Our target is a PRC-barrel domain-containing protein from Streptomyces, and the chain we work with may be only one domain of it. Here is its sequence: MADDLWSYSPTCGHRSGMDLAGWSVMATDGFVGRVDEHSEEAGDAHLVLDAGAWIFGRLLIPASAVVRCEPEERTIRLGLSRGQVEDAPQHLTETDRADRQYREDVAAYFVAAARARRSAAS

The binder is a nanobody, a single antibody domain of 126 residues that reaches its target mainly through three loops, CDR1, CDR2 and CDR3. We start from this one: QVQLQESGGGLVAAGGSLRLSCAASGNLDSFARMGWYRQAPGKERELVASIQSNGTPGYADSVKGRFTISRDNAKNTVYLAMASLKPEDTAVYYCAAKERISKIPDEDIRNAGLYWGQGTQVTVSS

The two are predicted to dock like this:
């Protein structure tokens, strides 16, 4: 069974057609920014996030990092700490966002971050 | 109080090279990101390049392949190596840095912990 980094968890409450632009993003230990853009395209679902370093670019957050969508609060909850979100690979332009190497770096980062969280919780 | 000091600007002929330096008064590891903006006369500041604390660089499309950002932890300095310079690169270049959000209250993460240098002039003659 393929684990799909670029898909929303079936239990997070995301529904097709939600407009997430401008929603608050909460890490496990606090606010980290707002959704700039997002996609629910199959096999490529993600958020684009301004995480406080907006003058330097944006972060690409795979949809699997989303633990909960809360429409009434307009809030996305991630399963990562603020530091983990902040350290994610950034991109400056939309061309950079589509770059294959950048996408591979993002994938590797979030896989490693998820493993680190499980180890700390053990 | 963080202080950022740029150096290395000057006058250079088109096709030439310069290396800008940004020395920080504190440890570079206290910043989540550092980088360079530039502002030409009559234009808005634009992001040129950035570097994450782990060394990962990013570049504006207009400078890709010509500019390289790097960091030297021992000297607490970030560099911008500029090659194949064009008259369009003429601008004041500003170093900028953003502190890690772990050091910033939740409600202030966007605006607080942001520092700018005074700028260094780069002039590329045709």
């Amino acid at each position: 069974m393929a684990d799909d980094l670029w898909s929303y968890s079936p239990t997070c409450g995301h529904r097709s057609g939600m407009d997430l632009a401008g929603w608050s993003v909460m890490a496990t230990d606090g606010f980290v920014g707002r959704v700039d853009e997002h996609s629910e395209e199959a096999g490529d679902a993600h958020l684009v996030l301004d995480a406080g370093a907006w003058i330097f670019g944006r972060l690409l957050i795979p949809a699997s990092a989303v633990v909960r969508c809360e429409p009434e609060e307009r809030t996305i909850r991630l399963g990562l700490s603020r530091g983990q979100v902040e350290d994610a690979p950034q991109h400056l332009t939309e061309t950079d966002r589509a770059d294959r190497q950048y996408r591979e770096d993002v994938a590797a980062y979030f896989v490693a971050a998820a493993r680190a969280r499980r180890s700390a919780a053990s | 109080q963080v202080q950022l000091q740029e150096s290395g600007g000057g006058l250079v002929a088109a096709g030439g090279s310069l290396r800008l330096s940004c020395a920080a008064s504190g440890n570079l590891d206290s910043f989540a990101r550092m980088g360079w903006y530039r502002q030409a006369p009559g234009k808005e500041r634009e992001l040129v390049a950035s570097i994450q604390s782990n060394g990962t660089p990013g570049y504006a499309d207009s400078v890709k392949g010509r500019f390289t950002i790097s960091r030297d932890n021992a000297k607490n300095t970030v560099y911008l190596a500029m090659a194949s310079l064009k008259p369009e690169d003429t601008a004041v270049y500003y170093c900028a840095a953003k502190e890690r959000i772990s050091k910033i209250p939740d409600e202030d993460i966007r605006n607080a912990g942001l520092y700018w240098g005074q700028g260094t002039q780069v002039t590329v003659s045709s």

Residues are counted straight along each chain, not by an antibody numbering scheme. Everything I describe, structures and outcomes alike, is computed from a structural model; it is likely, but nobody has verified it in the lab.

Now the site. On the target, a strand edge offers Phe31, Val32, Gly33, Arg34 and Asp50. Loops bring Ala51 to Ala53, Ile55 and Phe56, then Ala88 to Gln90 and Leu92. Helices add Arg82, Gly83, Glu86, Asp87, Tyr102, Asp105 and Tyr109. So we have greasy patches, exposed backbone and a good deal of charge, much of it acidic.

The first mutant carries two substitutions, A32L in CDR1 and S50G in CDR2. In the reference, Ala32 packs against the target's Glu86, while Ser50 packs on Phe56 and hydrogen-bonds to Gln90. Provided A32L and S50G are present, the binder's hold on the target is predicted to loosen, so the reference stays. Leu32 still sits against Glu86, but Gly50 only grazes Phe56. Glycine has no side chain to pack with, which may contribute, though the pair can't be separated.

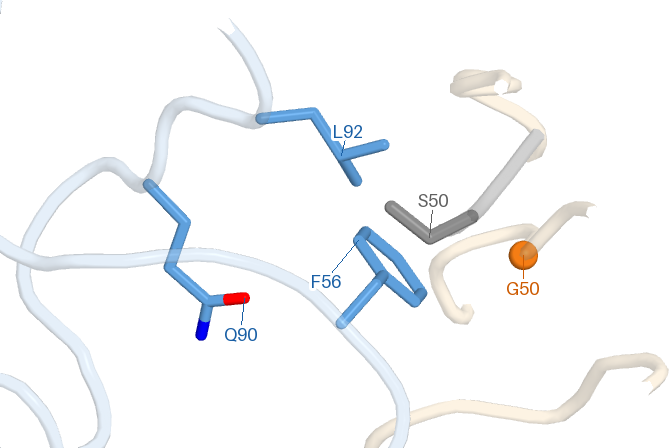
S50G in close-up, with the old side chain gray, the new one orange, and the target's Phe56, Gln90 and Leu92 blue. These views use one predicted model apiece and draw its polar contacts as dashes; the description keeps to bonds found in a majority of the models.

Next, S102E, a single substitution in CDR3. Ser102 has no steady contact with the target. Record for S102E. Predicted outcome: no change in affinity, and the reference is kept. Glu102 merely brushes the target's Gly83. Elsewhere the binder's Trp116 picks up packing on Ile55 while Arg100 loses its packing on Glu86. The new acid seems to find no partner of its own.

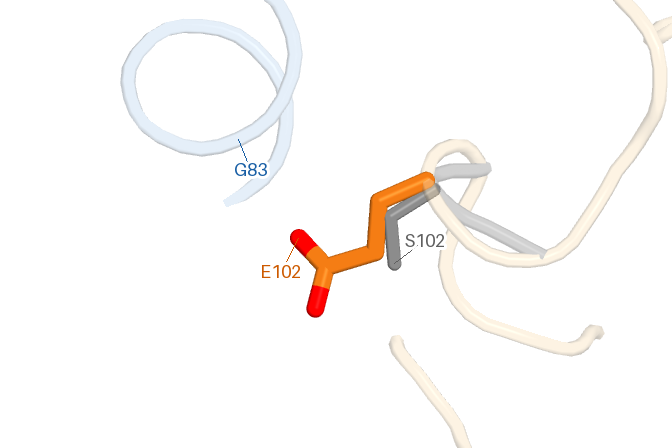
S102E beside the target's Gly83.

This mutant pairs S50H in CDR2 with I101T in CDR3. We have met Ser50. Ile101 packs on the target's Arg82 and Glu86, and its own backbone hydrogen-bonds to both. Here is the call for S50H with I101T: predicted binding is down, and by a large margin. The reference is unchanged. The model no longer places the complex with confidence, so there are no new contacts to read. Threonine is smaller and more polar than isoleucine, which may cost packing, but histidine at 50 could be just as responsible.

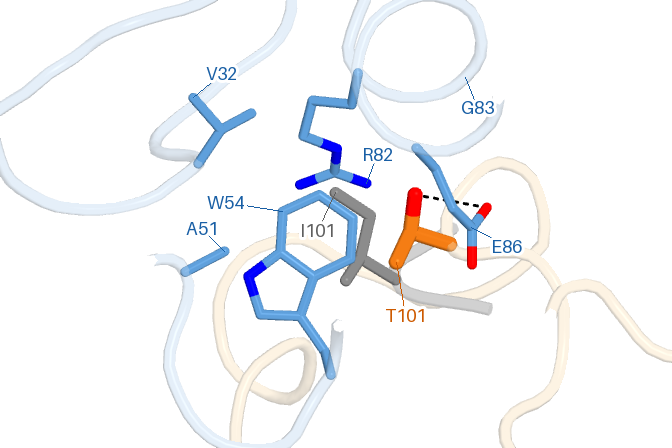
I101T, drawn with the target's Val32, Ala51, Trp54, Arg82, Gly83 and Glu86.

Further along CDR3 we have I109V and R110L together. Ile109 packs on the target's Phe31 and Val32. Arg110 forms a salt bridge with Asp50, packs on Trp54 and hydrogen-bonds to it through its backbone. Let's talk about I109V with R110L. The pair is predicted to help binding, plainly, and this mutant becomes the new reference. Val109 keeps Phe31, and Leu110 now packs on Phe31 and Arg34. The salt bridge is gone, yet the prediction improves; perhaps a greasy side chain suits Phe31 better, though we can't apportion credit between the two.

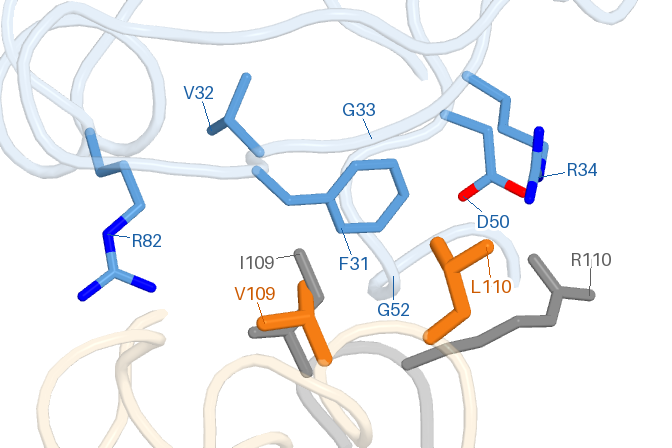
R110L and I109V against the target's Phe31, Val32, Gly33, Arg34, Asp50, Gly52 and Arg82.

On that new reference, we try R33N in CDR1 with V109I in CDR3. Arg33 packs on the target's Phe56 and Gln90 and hydrogen-bonds to Gln90 and to the backbone of Glu86. Val109 packs on Phe31. Status of R33N with V109I: affinity is predicted to be retained from the running best, and the reference holds its place. Asn33 keeps Phe56 and bonds to the backbone of Trp54. Ile109 regains Val32, adds Trp54 and makes a backbone-to-backbone bond with Ala53. Tyr37, however, loses its contacts with Ile55. Gains and losses may roughly cancel.

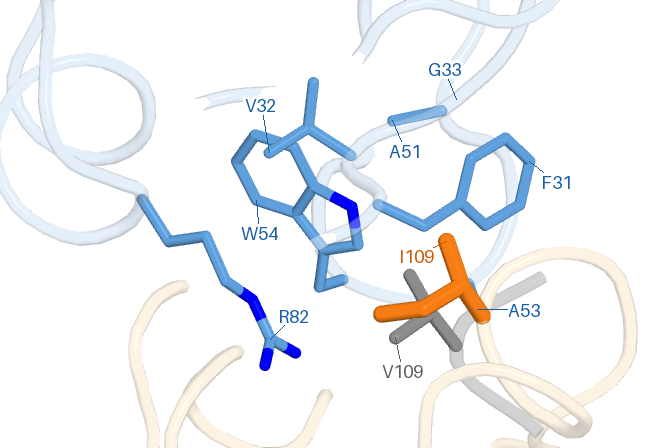
V109I near the target's Phe31, Val32, Gly33, Ala51, Ala53, Trp54 and Arg82.

Now Q52E in CDR2, with A97R in CDR3. Gln52 packs on the target's Pro89 and Gln90, and its side chain hydrogen-bonds to the backbone of Ala88 and Gln90. Ala97 only skims Phe56. When Q52E and A97R are modeled together, the complex with the target is predicted to be strongly destabilized. We keep the reference. No trustworthy placement emerges, so the contacts can't tell us why. One suspicion is that a negative charge at 52 sits poorly near the target's Asp87, but the large arginine at 97 is also a candidate.

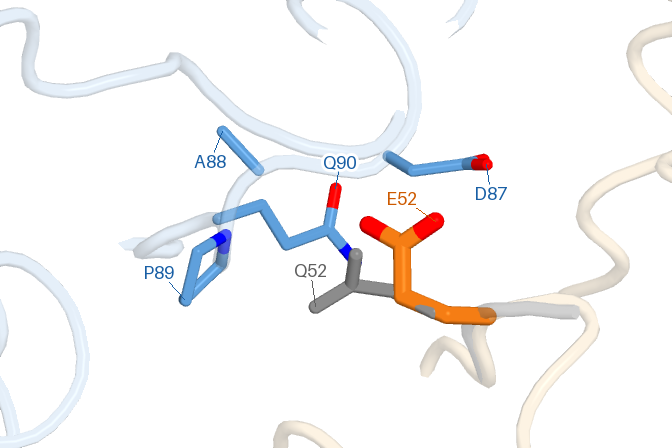
Q52E laid onto the earlier design's pose, with the target's Asp87, Ala88, Pro89 and Gln90.

The next mutant has G58P in CDR2 and D106Y in CDR3. Gly58 lightly touches the target's Leu92; Asp106 holds a salt bridge with Arg82. Provided G58P and D106Y are present, the binder's hold on the target is predicted to loosen badly, and the reference remains. Pro58 actually gains packing on Gln90 and Leu92. Tyr106 has no steady contact, and Arg100 loses its salt bridge with Glu86. Tyrosine can't replace aspartate's negative charge opposite Arg82, which probably matters, although G58P is in the same mutant.

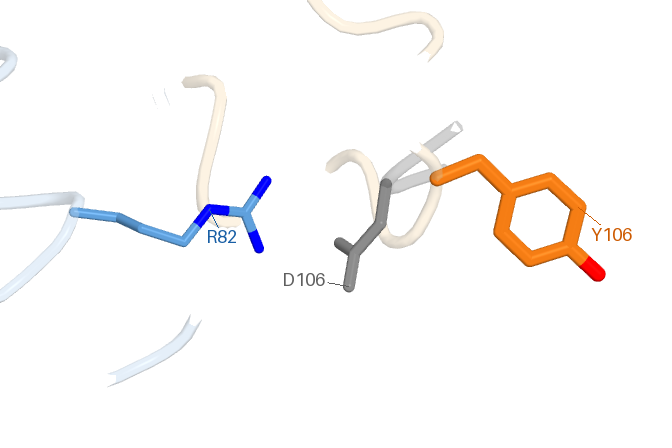
D106Y opposite the target's Arg82.

Here's a cleaner question: R100T alone, in CDR3. Arg100 packs on the target's Glu86 and makes salt bridges with Glu86 and Asp87. Record for R100T. Predicted outcome: loss of affinity, a large one, so the reference carries on. Thr100 just grazes Glu86. Arg33, Lys98 and Leu110 each lose some packing as well. The likely reason is charge: threonine is neutral and can't pair with the two acids.

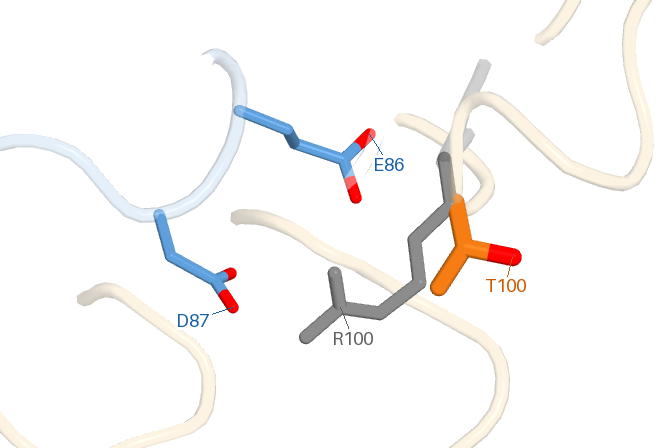
R100T facing the target's Glu86 and Asp87.

We return to the neighbors in CDR3 with V109I and L110K. Val109 packs on the target's Phe31, and Leu110 on Phe31 and Arg34. Here is the call for V109I with L110K: predicted binding is down, plainly though not drastically. The reference is not replaced. Ile109 has only faint contacts, with Phe31 among them, and Lys110 barely reaches Gly52 and Ala53. Lys98 also loses its hold on Gly52. V109I came through neutrally beside R33N, so suspicion leans toward the charged lysine, which fits a greasy spot poorly, but that is not isolated.

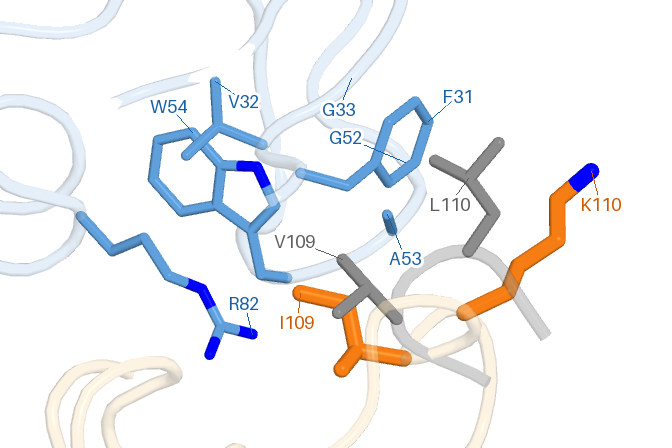
V109I and L110K with the target's Phe31, Val32, Gly33, Gly52, Ala53, Trp54 and Arg82.

Back to position 52 in CDR2, now with Q52L and nothing else. Recall that Gln52 bonds to the backbone of the target's Ala88 and Gln90 and packs on Pro89 and Gln90. Let's talk about Q52L. It is predicted to hurt binding to the target, severely, and we stay with the reference. Leu52 still packs on Gln90, but both hydrogen bonds are gone. Leucine's side chain can't make them, and that is the likely cost.

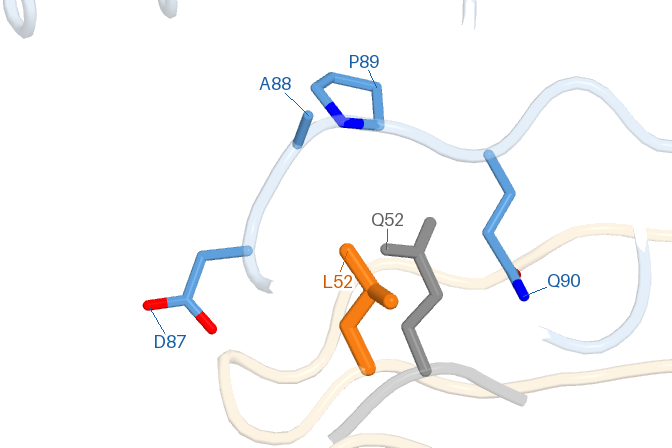
Q52L at the target's Asp87, Ala88, Pro89 and Gln90.

The same position again, this time Q52R, joined by A97V in CDR3. Gln52 does what it did before, and Ala97 still only skims Phe56. Status of Q52R with A97V: affinity is predicted to be much diminished versus the running best, which is kept. Arg52 bonds to the backbone of Asp87 but loses Ala88, Gln90 and the packing. Val97 touches Phe56 as lightly as alanine did. Lys98 lets go of Gly52 too. Arginine is longer and charged, and seems a poor stand-in for glutamine, though A97V may share the blame.

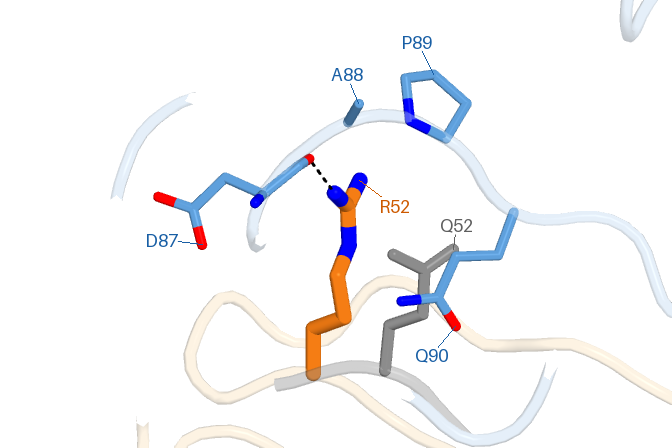
Q52R with the target's Asp87, Ala88, Pro89 and Gln90.

This mutant combines G35N in CDR1 and Y59R in CDR2. Gly35 just touches the target's Phe56; Tyr59 has light contact with Leu92 and Asp96. When G35N and Y59R are modeled together, the complex is predicted to be strongly destabilized, leaving the reference in place. Asn35 packs on Phe56, while Arg59 keeps only a faint touch on Leu92. Nearby, Leu47 and Ser50 lose their packing on Phe56. These shifts look modest beside so large a drop, so the contacts don't really explain it.

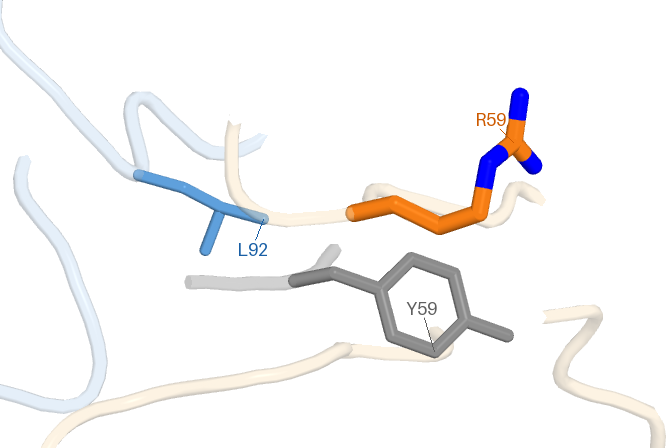
Y59R beside the target's Leu92.

Staying in CDR2, we take S53A and G58L. Ser53 grazes the target's Asp87, and Gly58 grazes Leu92. Provided S53A and G58L are present, the binder's hold on the target is predicted to stay about the same, and the reference does too. Ala53 has no steady contact. Leu58 packs on Gln90, His91 and Leu92, yet Arg100 loses packing on Glu86. Extra greasy surface at 58 evidently isn't enough to lift the prediction here.

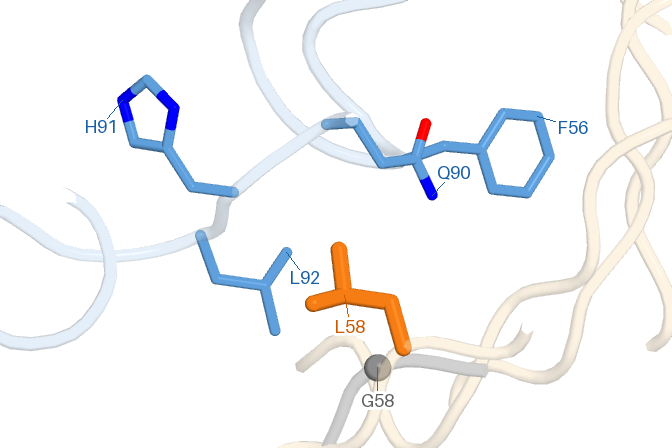
G58L against the target's Phe56, Gln90, His91 and Leu92.

Now R33I in CDR1 with P57K in CDR2. Arg33 packs on the target's Phe56 and Gln90, with hydrogen bonds to Gln90 and the backbone of Glu86. Pro57 has no steady contact. Record for R33I with P57K. Predicted outcome: a plain gain of affinity, and we have a new reference. Ile33 packs on Phe56 alone, and Lys57 touches nothing steadily. Around them, Ser53 bonds to Asp87, Asn54 to Asp87's backbone, and Thr56 packs on Pro89. A greasy residue plausibly suits Phe56, but P57K may contribute.

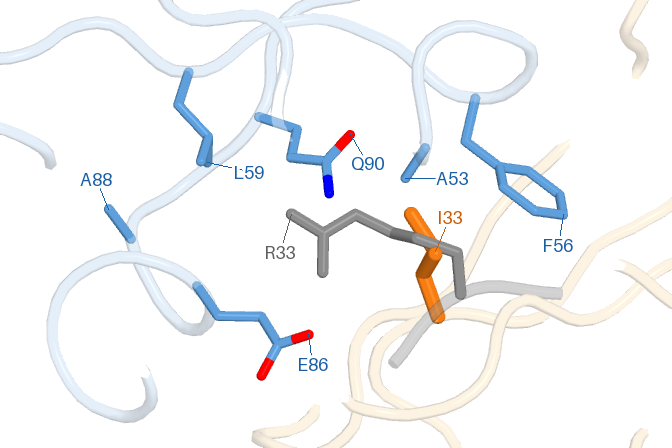
R33I among the target's Ala53, Phe56, Leu59, Glu86, Ala88 and Gln90.

On this reference, a single conservative change in CDR3: K98R. Lys98 packs on the target's Gly52 and Ala53 and hydrogen-bonds to the backbone of Gly52. Here is the call for K98R: predicted binding is down, clearly. The reference survives. Arg98 bonds to the backbone of Ala51 instead and adds packing on Phe56, so its own contacts look healthy. The losses lie elsewhere: Ser53 from Asp87, Thr56 from Pro89, Leu110 from Ala51. Charge is preserved, so arginine's larger size may be what disturbs the fit.

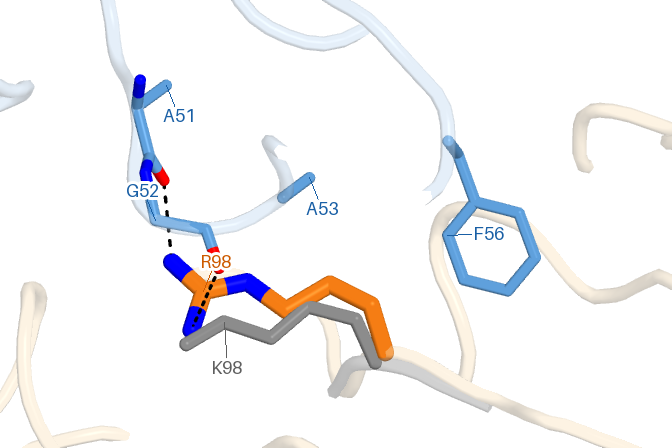
K98R at the target's Ala51, Gly52, Ala53 and Phe56.

Finally for CDR2, T56Y on its own. Thr56 packs on the target's Pro89. Let's talk about T56Y. It is predicted to help binding to the target, plainly, and it becomes the reference. Tyr56 keeps Pro89, packs on Asp105 and hydrogen-bonds to it. A large aromatic ring with a polar hydroxyl can offer both kinds of contact, which probably explains the gain.

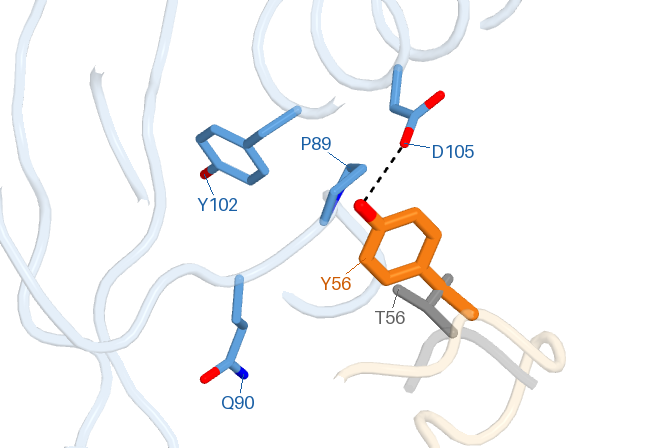
T56Y with the target's Pro89, Gln90, Tyr102 and Asp105.

That mutant is the overall best, predicted to bind far better than the starting nanobody. It carries R33I, T56Y, P57K, I109V and R110L: QVQLQESGGGLVAAGGSLRLSCAASGNLDSFAIMGWYRQAPGKERELVASIQSNGYKGYADSVKGRFTISRDNAKNTVYLAMASLKPEDTAVYYCAAKERISKIPDEDVLNAGLYWGQGTQVTVSS

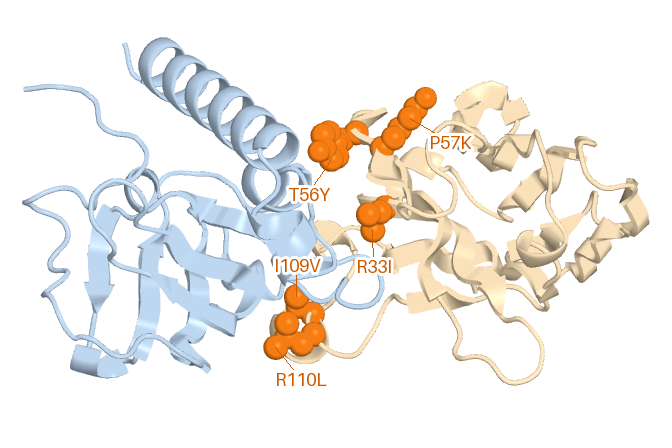
The whole final complex, target pale blue and binder pale orange, with the side chains that differ from the start shown as orange spheres.

So what does this target want from a binder? The predictions favor charge where the target is charged. Arg100 should stay, opposite Glu86 and Asp87; its loss is costly by itself. Asp106 opposite Arg82 looks similarly valuable, though it was only tested alongside G58P.

They favor glutamine at 52, reaching the backbone around Ala88 and Gln90. Leucine fails there alone, and glutamate and arginine fail in company. Lysine at 98 is preferred to arginine, and tyrosine at 56 to threonine, both from single substitutions.

Greasy side chains suit 33, against Phe56, and 109 and 110, against Phe31, but those gains came in pairs. Asparagine at 33 and isoleucine at 109 were neutral together, while lysine at 110 is best avoided, with some doubt. I would also leave Ile101, Ser50, Gly35 and Tyr59 alone, since every mutant touching them fared worse, always with a second change present.

Position 102 looks tolerant. Finally, more contact isn't automatically better: leucine at 58 gained plenty and moved nothing. Before giving up a residue, ask which charge or hydrogen bond goes with it.